# Designing an antibody Fv against a DUF465 domain-containing protein

Target sequence: MTETEDNVETETFRRLERLRELRIEHRDLDDVIHRLQMDLYINEVQLRRLKKRKLLLKDQISRLESELIPDLNA

Starting Fv: VH: QVQLVESGGGVVQPGRSLRLSCAASGFTFSSYEMHWVRQAPGKGLEWVAVISSGGSNKYYADSVKGRFTISRDNSKNTLYLQMNSLRAEDTAVYYCAREGIIDGLPEYAMDIWGQGTMVTVSS VL: DIQMTQSPSTLSASVGDRVTITCRASQSVLMYLAWYQQKPGKAPKLLIYKASTLQSGVPLRFSGSGSGTEFTLTISSLQPDDFATYYCQQDLLNYTFGQGTKVEIK

Structure prediction before any mutation:
Amino acid sequence: MTETEDNVETETFRRLERLRELRIEHRDLDDVIHRLQMDLYINEVQLRRLKKRKLLLKDQISRLESELIPDLNA
Amino acid sequence: QVQLVESGGGVVQPGRSLRLSCAASGFTFSSYEMHWVRQAPGKGLEWVAVISSGGSNKYYADSVKGRFTISRDNSKNTLYLQMNSLRAEDTAVYYCAREGIIDGLPEYAMDIWGQGTMVTVSS
Amino acid sequence: DIQMTQSPSTLSASVGDRVTITCRASQSVLMYLAWYQQKPGKAPKLLIYKASTLQSGVPLRFSGSGSGTEFTLTISSLQPDDFATYYCQQDLLNYTFGQGTKVEIK
């Protein structure tokens, strides 16, 4: 059905855009964590919170990556 | 209804202590990080402290570090702020606030607030 | 600490006006910025989180934009219910609030 095929393509595009945004966020957060780790007086509670966020972002990125595997024979 | 209700505010002399409570209802309290935020009369908002959902990680504003202790009892759905060595500049309305969660990620924002409890520190 | 500076401090506007409030951070906070509305004697209300995501139940006339060090809150057509004080907050580090912007009836 044409509307169903269009909706699948639109949803794939939205997921690709969201994946791009999450990868940028993950990279930028990684840069912040790296700079804080080089700080002479590190705040371990703040660093742990940011590392937890980075891990959760990676989990969400992995989930979206697995959802983007198309059915090649459909 | 999701609700936060603060209590324990009052008038105290400098150097004394107060303990604030925040009763939570209508949501799974143990799943959320919780904050205290204060507002001096006629002034802006000032973040005070945060505690992780399990209670093991705590972080404080420099202005209160060493004097205030945030804690929680998840079995009673209650957040606490122990305020020691109170100073005149601690005079404020104290709000408890919940940090929101979407898809297991923090919203980086406080989506539910209580109505506040007034603390006045004066001689 | 990351300082957050809002401008203007006070803004006079009429119903129907487009209102823009800015928030500047002393260093990059990425997109970890929220906007709150507060009316006298009431608790703050979350409007926008992660710079541009509208909180559920917030009218579509509110929008947020920006990243890094400069952010804006826009009210596309001011309504009577929108006269309040608005705060930005970064939550990358220390959860610092801006000093507030009061929106008053002209």
């Amino acid at each position: 059905m044409t509307e169903t095929e269009d909706n699948v393509e639109t949803e794939t595009f939205r997921r690709l855009e969201r994946l791009r945004e999450l990868r940028i966020e993950h990279r930028d957060l990684d840069d912040v964590i790296h700079r804080l780790q080089m700080d002479l007086y590190i705040n371990e509670v703040q660093l742990r919170r940011l590392k937890k966020r980075k891990l959760l972002l990676k989990d969400q990125i992995s989930r979206l990556e697995s959802e983007l595997i198309p059915d090649l024979n459909a | 209804q999701v609700q936060l209700v603060e209590s324990g505010g009052g008038v105290v002399q400098p150097g004394r202590s107060l303990r604030l409570s925040c009763a939570a209802s209508g949501f799974t309290f143990s799943s959320y990080e919780m904050h205290w935020v204060r507002q001096a009369p006629g002034k802006g908002l000032e973040w005070v402290a945060v505690i992780s959902s399990g209670g093991s990680n705590k972080y404080y504003a420099d202005s209160v570090k060493g004097r205030f202790t945030i804690s929680r009892d998840n079995s009673k759905n209650t957040l606490y702020l122990q305020m020691n060595s109170l100073r005149a500049e601690d005079t404020a309305v104290y709000y408890c606030a919940r940090e929101g969660i979407i898809d297991g990620l923090p919203e980086y924002a406080m989506d539910i607030w209580g109505q506040g409890t007034m603390v006045t520190v004066s001689s | 600490d990351i300082q957050m500076t809002q401008s203007p401090s006070t803004l006079s506007a009429s119903v129907g006006d487009r209102v823009t409030i800015t928030c500047r951070a002393s260093q990059s906070v990425l997109m970890y910025l929220a906007w709150y509305q507060q009316k006298p004697g009431k608790a703050p209300k979350l409007l926008i989180y992660k710079a541009s995501t509208l909180q559920s139940g917030v009218p579509l006339r509110f929008s947020g934009s920006g990243s890094g060090t400069e952010f804006t809150l826009t009210i596309s057509s001011l309504q009577p219910d929108d006269f309040a004080t608005y705060y930005c907050q970064q939550d990358l580090l220390n959860y610092t609030f801006g000093q507030g912007t009061k929106v008053e009836i002209k």

The site on this DUF465 protein was mostly helical. It combined a basic stretch (Arg48, Arg49, Arg53), acidic Glu25 and Asp28, and hydrophobic residues such as Val32, Leu50 and Leu56. Numbering runs sequentially along each chain. Nothing was assayed: all structures and effects on binding were model predictions. Each mutant was compared with the baseline, the best design up to that point.

## 1. Heavy-chain 57 and 102

Aspartate went in place of heavy-chain Asn57, which hydrogen-bonded to target Arg48, and tryptophan in place of Ile102, which had no steady contact. This mutant was predicted to bind far better and became the baseline. Asp57 formed a salt bridge with Arg48 and packed against target Val45, while Trp102 found no steady partner. Charge pairing probably helped, though neither swap was tried alone.

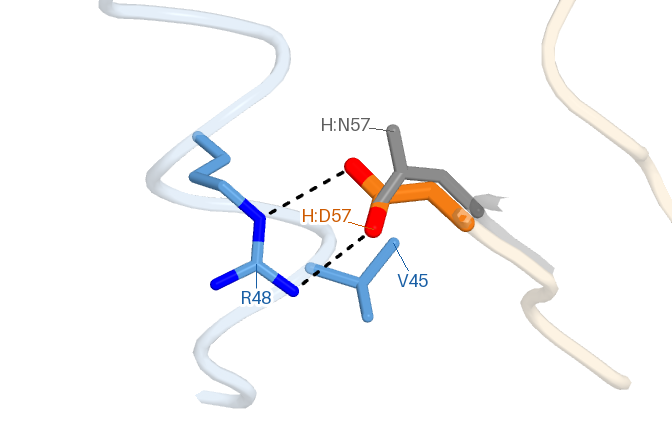
Aspartate in place of heavy-chain Asn57 beside target Val45 and Arg48, with the old side chain gray, the new one orange and the target blue. Dashes in these pictures mark polar contacts in a single prediction; the text goes by what most predictions agree on, which may be fewer bonds.

## 2. Heavy-chain 57, light-chain 92 and 93

Lysine went in place of heavy-chain Asp57, target Arg48's partner. The light chain took isoleucine in place of Leu92, which grazed target Leu29, Val32 and Leu50, and tyrosine in place of Leu93, which contacted target Leu36. Under these swaps, the predicted interface became far weaker. No reliable pose emerged; lysine may have repelled Arg48.

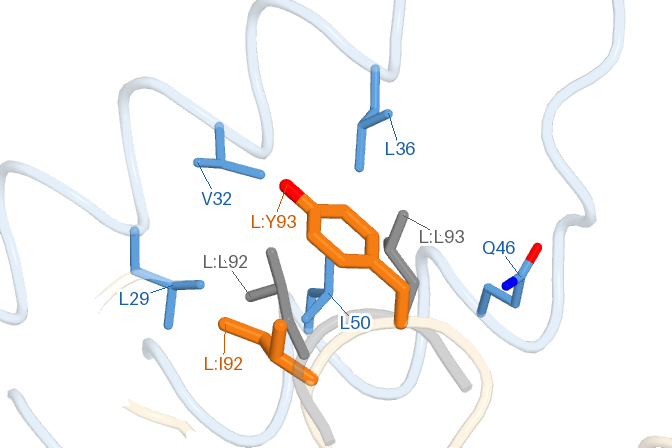
Light-chain Ile92 and Tyr93, overlaid on the baseline pose, with target Val32, Leu36 and Leu50.

## 3. Heavy-chain 59, light-chain 92

Proline went in place of heavy-chain Tyr59, which touched target Asn43 and hydrogen-bonded to Gln46, and glutamate in place of light-chain Leu92, beside the hydrophobic patch. Adding these was expected to make binding far weaker. The model could not place the Fv confidently. Proline cannot supply tyrosine's hydrogen bond, and glutamate probably suited nonpolar neighbours poorly.

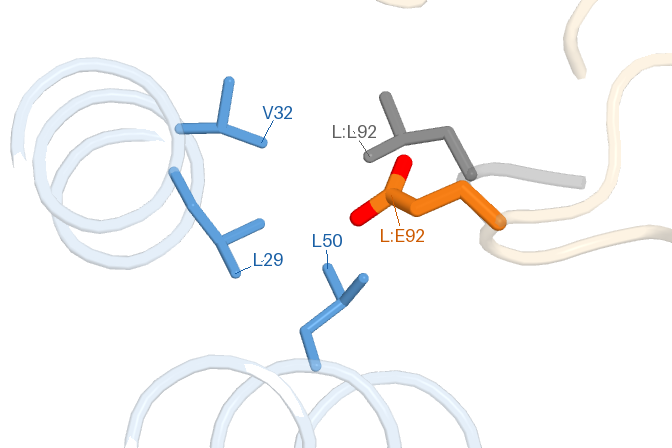
Light-chain Glu92, overlaid on the baseline pose, with target Leu29, Val32 and Leu50.

## 4. Heavy-chain 33 and 103, light-chain 92

Arginine went in place of heavy-chain Glu33, salt-bridged to target Arg49 and Lys52. Phenylalanine went in place of both heavy-chain Asp103, which had a backbone hydrogen bond with target Gln60, and light-chain Leu92, by the hydrophobic patch. Against the baseline, the prediction was far worse. The pose was uncertain, with repulsion at Arg33 one possible cause.

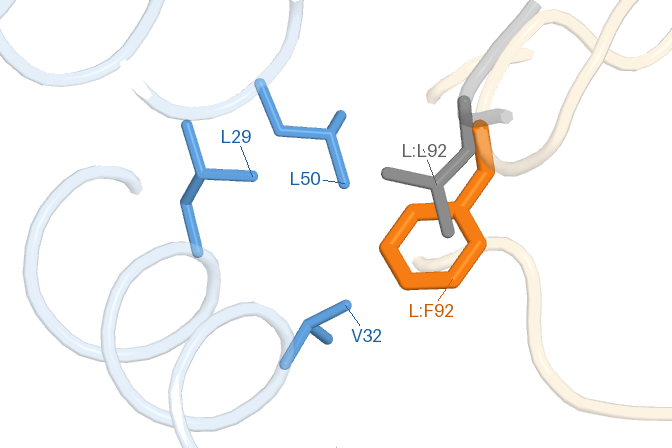
Light-chain Phe92, overlaid on the baseline pose, with target Leu29, Val32 and Leu50.

## 5. Heavy-chain 57 and 105

Tyrosine went in place of heavy-chain Asp57, paired with target Arg48, and valine in place of Leu105, which lay against target Leu56, Leu57 and Gln60. For this mutant, modelled association was disfavored. Tyr57 touched Arg48 without a salt bridge, and the shorter Val105 reached only Gln60. Both losses plausibly mattered.

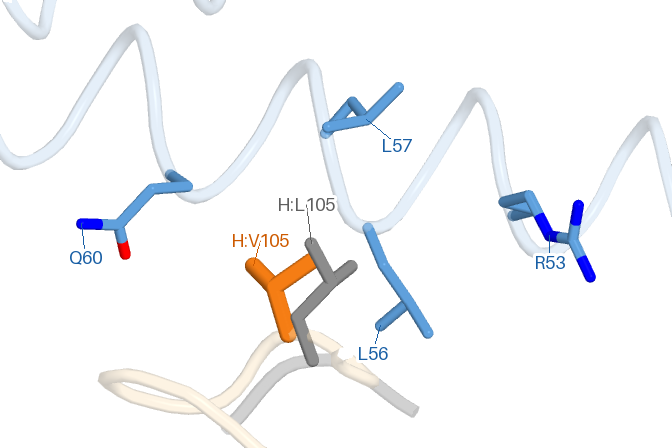
Valine in place of heavy-chain Leu105, with target Leu56, Leu57 and Gln60.

## 6. Heavy-chain 105, light-chain 32 and 91

Serine went in place of heavy-chain Leu105, on target Leu56 and Leu57. The light chain took phenylalanine in place of Tyr32, which hydrogen-bonded to target Glu25 and touched Arg53, and leucine in place of Asp91, which had no steady contact. The mutant was predicted to bind far worse. Ser105 lost its contacts, Phe32 kept only Arg53, and Leu91 merely brushed it. The lost packing and missing hydroxyl were likely costs.

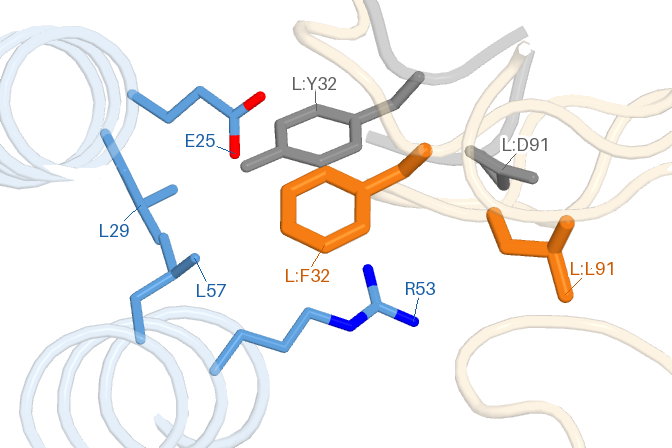
Light-chain Phe32 and Leu91 with target Glu25 and Arg53.

## 7. Light-chain 32 and 95

Glutamate went in place of light-chain Tyr32 and glutamine in place of Tyr95, hydrogen-bond partners of target Glu25 and Arg49 respectively. With these, the computed interface grew far weaker. Both bonds disappeared, and Glu32 sat near Glu25, where like charges probably repelled.

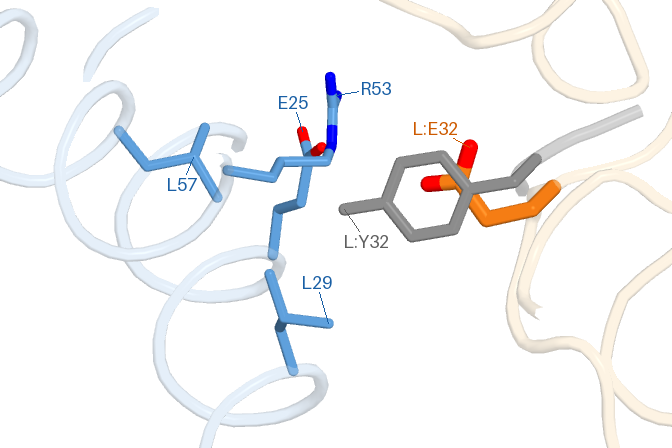
Glutamate in place of light-chain Tyr32, with target Glu25 and Arg53.

## 8. Heavy-chain 33 and 106, light-chain 32

The heavy chain took tryptophan in place of Glu33, paired with target Arg49 and Lys52, and tyrosine in place of Pro106, which touched target Leu56. Aspartate went in place of light-chain Tyr32, target Glu25's partner. Together they were expected to weaken binding greatly. No dependable pose remained, though an acid facing Glu25 was again a suspect.

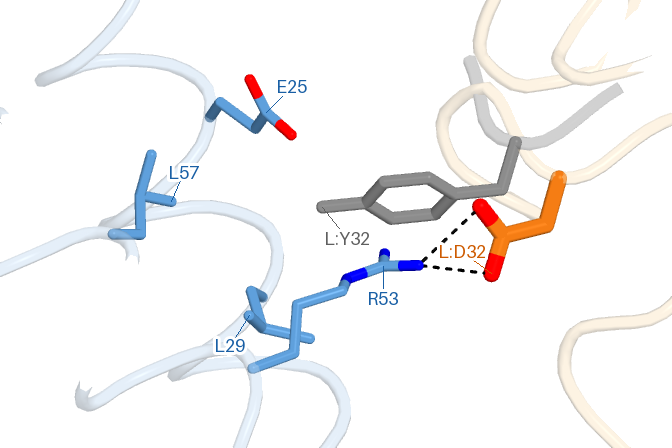
Aspartate in place of light-chain Tyr32, with target Glu25 and Arg53.

## 9. Heavy-chain 103, 105 and 108

Valine went in place of both heavy-chain Asp103 and Leu105, which touched target Gln60. Isoleucine went in place of Tyr108, which packed against target Arg49 and Arg53 and hydrogen-bonded to Arg49's backbone. The prediction came out worse than the baseline. The pose shifted, moving Val105 onto target Lys52, Arg53 and Leu56. Val103 and Ile108 made no steady contact, suggesting a loosened loop.

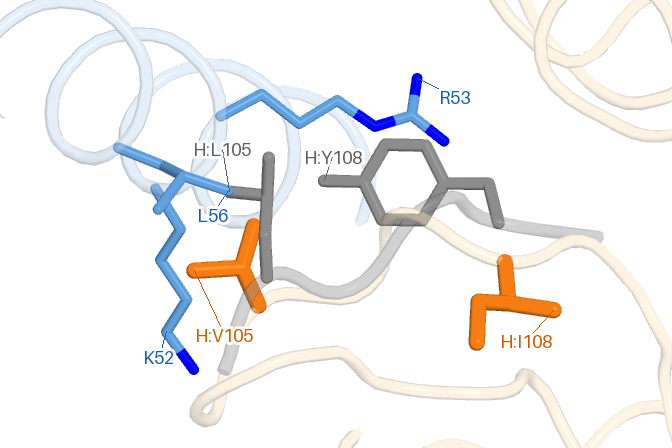
Heavy-chain Val105 and Ile108 with target Lys52, Arg53 and Leu56, the old binder overlaid on the new pose.

## 10. Heavy-chain 106, 107 and 108

The heavy chain took isoleucine in place of Pro106 (on target Leu56), leucine in place of Glu107 (near target Glu25) and phenylalanine in place of Tyr108 (on target Arg49 and Arg53). Predicted association was less favorable than the baseline's. In a shifted pose, Ile106 and Phe108 both met Arg49, while heavy-chain Tyr59 lost target Gln46. Removing the proline may have reshaped the loop.

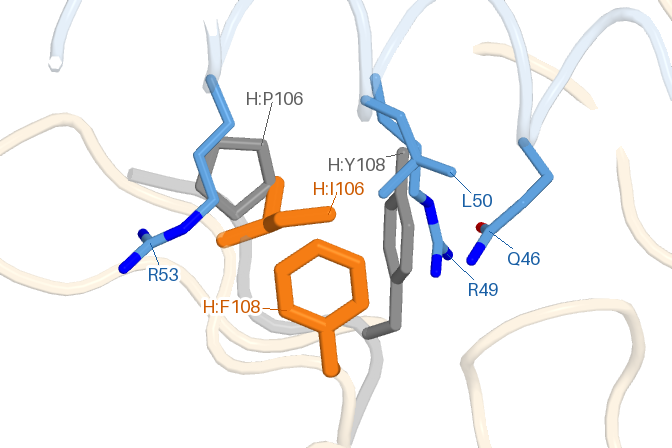
Heavy-chain Ile106 and Phe108 with target Arg49, Leu50 and Arg53, the old binder overlaid on the new pose.

## 11. Heavy-chain 105, light-chain 30 and 32

Asparagine went in place of heavy-chain Leu105, on target Leu56 and Leu57. The light chain took phenylalanine in place of Leu30, on target Asp28, Leu29 and Val32, and tryptophan in place of Tyr32, bonded to target Glu25. This mutant bound far worse in the model. Asn105 kept only target Gln60, Phe30 lost Leu29, and Trp32 touched Glu25 without a hydrogen bond. Larger rings apparently did not compensate.

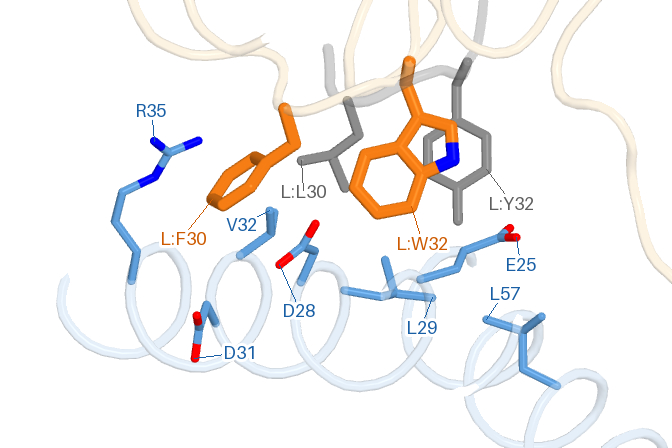
Light-chain Phe30 and Trp32 with target Glu25, Asp28, Leu29 and Val32.

## 12. Heavy-chain 102, light-chain 32

Histidine went in place of heavy-chain Trp102, which lacked steady contacts, and arginine in place of light-chain Tyr32, on target Glu25 and Arg53. Under these swaps, the modelled interface weakened. His102 only grazed target Arg18, and Arg32 hardly reached Glu25. Opposite charge seemed no substitute for tyrosine's fit.

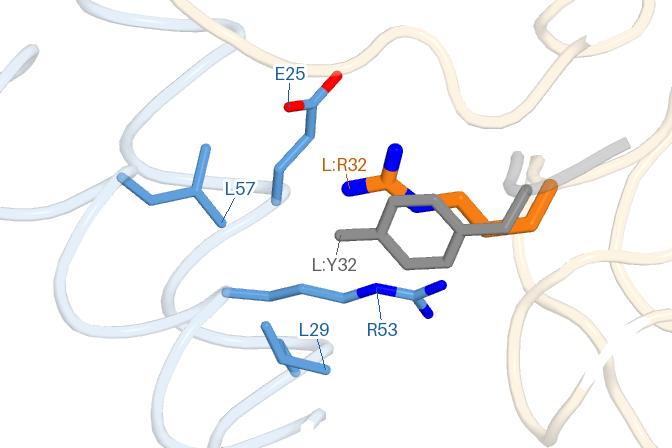
Arginine in place of light-chain Tyr32, with target Glu25 and Arg53.

## 13. Light-chain 91 and 92

Glutamate went in place of light-chain Asp91, which had no steady partner, and histidine in place of Leu92, by target Val32 and Leu50. Adding them made predicted binding far weaker. The Fv found no convincing pose, and the baseline's sparse contacts here did not explain why.

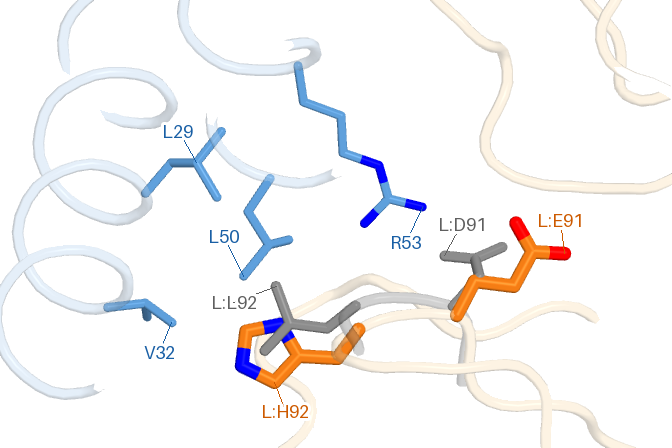
Light-chain Glu91 and His92, overlaid on the baseline pose, with target Val32, Leu50 and Arg53.

## 14. Heavy-chain 99 and 107

Arginine went in place of heavy-chain Glu99, salt-bridged to target Arg49, and leucine in place of Glu107, near target Glu25. The prediction was about level with the baseline, which stayed. Arg99 faced the like charges of target Arg49 and Arg53. Removing the acid near Glu25, plus a new salt bridge from heavy-chain Asp103 to target Arg63, may have offset that.

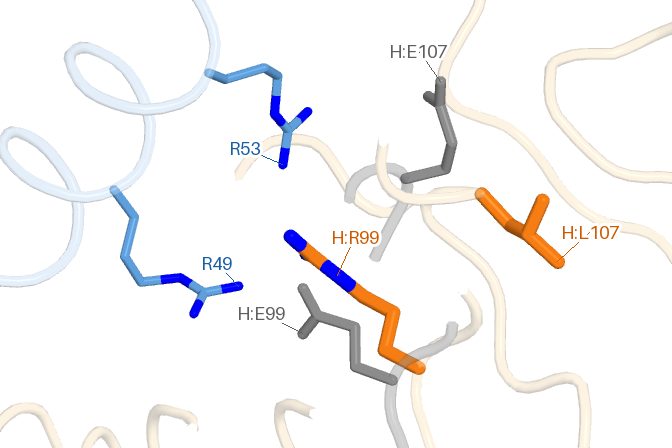
Heavy-chain Arg99 and Leu107 with target Arg49 and Arg53.

## 15. Heavy-chain 108, light-chain 91 and 94

Methionine went in place of heavy-chain Tyr108, on target Arg49 and Arg53. The light chain took tryptophan in place of Asp91, without steady contact, and aspartate in place of Asn94, which grazed target Gln46. Predicted association was strongly favored, and this mutant became the baseline.

Met108 kept Arg53, and Asp94 still only brushed Gln46. Light-chain Trp91 and Leu92 formed backbone hydrogen bonds with Arg49, and Tyr95 gained a hydrogen bond to Gln46. Heavy-chain Glu33 lost both salt bridges. A better-seated light-chain loop probably outweighed that loss, but no single swap could be credited.

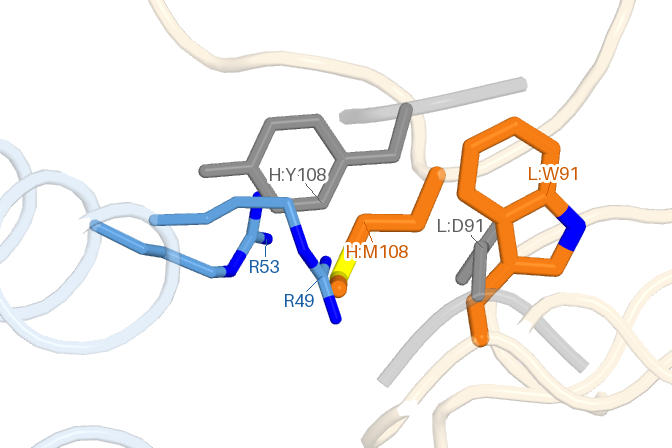
Heavy-chain Met108 and light-chain Trp91 with target Arg49 and Arg53.

## 16. Heavy-chain 59, light-chain 92

Threonine went in place of heavy-chain Tyr59, on target Asn43 and Gln46, and glutamine in place of light-chain Leu92, now packed against target Val32 and Leu50. The mutant was predicted to bind far worse. Its pose was unresolved; shorter reach at 59 or polarity at 92 could have contributed.

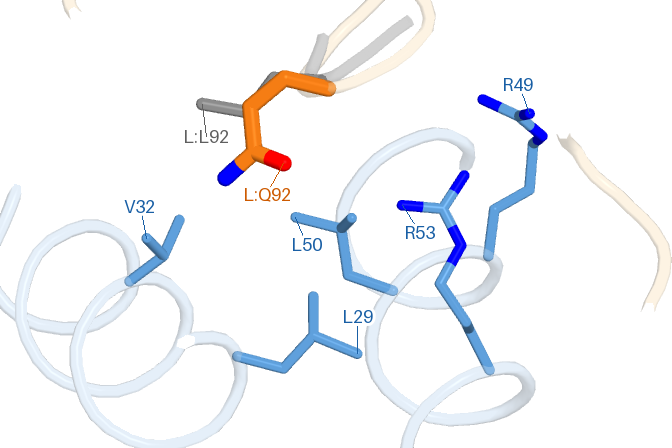
Light-chain Gln92, overlaid on the baseline pose, with target Val32, Arg49 and Leu50.

## 17. Heavy-chain 103 and 108, light-chain 95

Tyrosine went in place of both heavy-chain Asp103, now salt-bridged to target Arg18 and Arg63, and Met108, on target Arg53. Tryptophan went in place of light-chain Tyr95, hydrogen-bonded to target Gln46 and Arg49. With these, the computed interface became far weaker. Tyr103 only skimmed target Gln60, while Tyr108 and Trp95 simply packed against Arg49. The lost polar bonds were the likely cost.

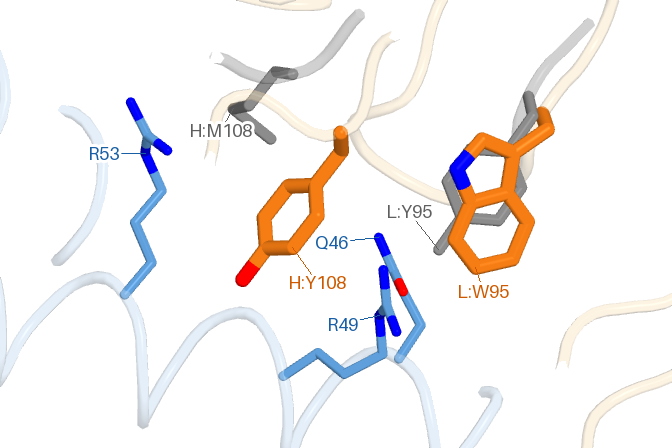
Light-chain Trp95 and heavy-chain Tyr108 with target Gln46, Arg49 and Arg53.

## The resulting design

Mutant 15 was best overall, with a confidently modelled interface and a far better prediction than the start. It carried heavy-chain Asp57, Trp102 and Met108 and light-chain Trp91 and Asp94.

Final Fv: VH: QVQLVESGGGVVQPGRSLRLSCAASGFTFSSYEMHWVRQAPGKGLEWVAVISSGGSDKYYADSVKGRFTISRDNSKNTLYLQMNSLRAEDTAVYYCAREGIWDGLPEMAMDIWGQGTMVTVSS VL: DIQMTQSPSTLSASVGDRVTITCRASQSVLMYLAWYQQKPGKAPKLLIYKASTLQSGVPLRFSGSGSGTEFTLTISSLQPDDFATYYCQQWLLDYTFGQGTKVEIK

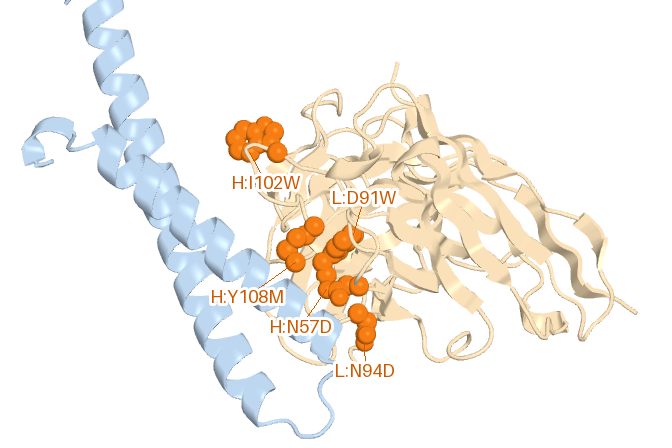
The final complex, with the target pale blue, the binder pale orange and changed side chains as orange spheres.

## What the target wants

Because swaps came in groups, single-position preferences remained inferences. The predictions favored acids facing the target's outlying arginines: heavy-chain Asp57 at Arg48, and Asp103 at Arg18 and Arg63. They favored leucines on its hydrophobic patches: heavy-chain Leu105 at Leu56 and Leu57, and light-chain Leu30, Leu92 and Leu93 across Leu29, Val32, Leu50 and Leu36.

Tyrosines suited the polar contacts, with light-chain Tyr32 at target Glu25, light-chain Tyr95 at Gln46 and Arg49, and heavy-chain Tyr59 at Asn43 and Gln46. Target Arg49 was best served by light-chain backbone bonds, seen with the combination of Trp91, Asp94 and heavy-chain Met108.

The predictions argued against an acid at light-chain 32, a positive charge at heavy-chain 57, and shorter or polar residues at heavy-chain 105. Every mutant that replaced light-chain Tyr32 fared worse, and every one that replaced light-chain Leu92 lacked a reliable pose.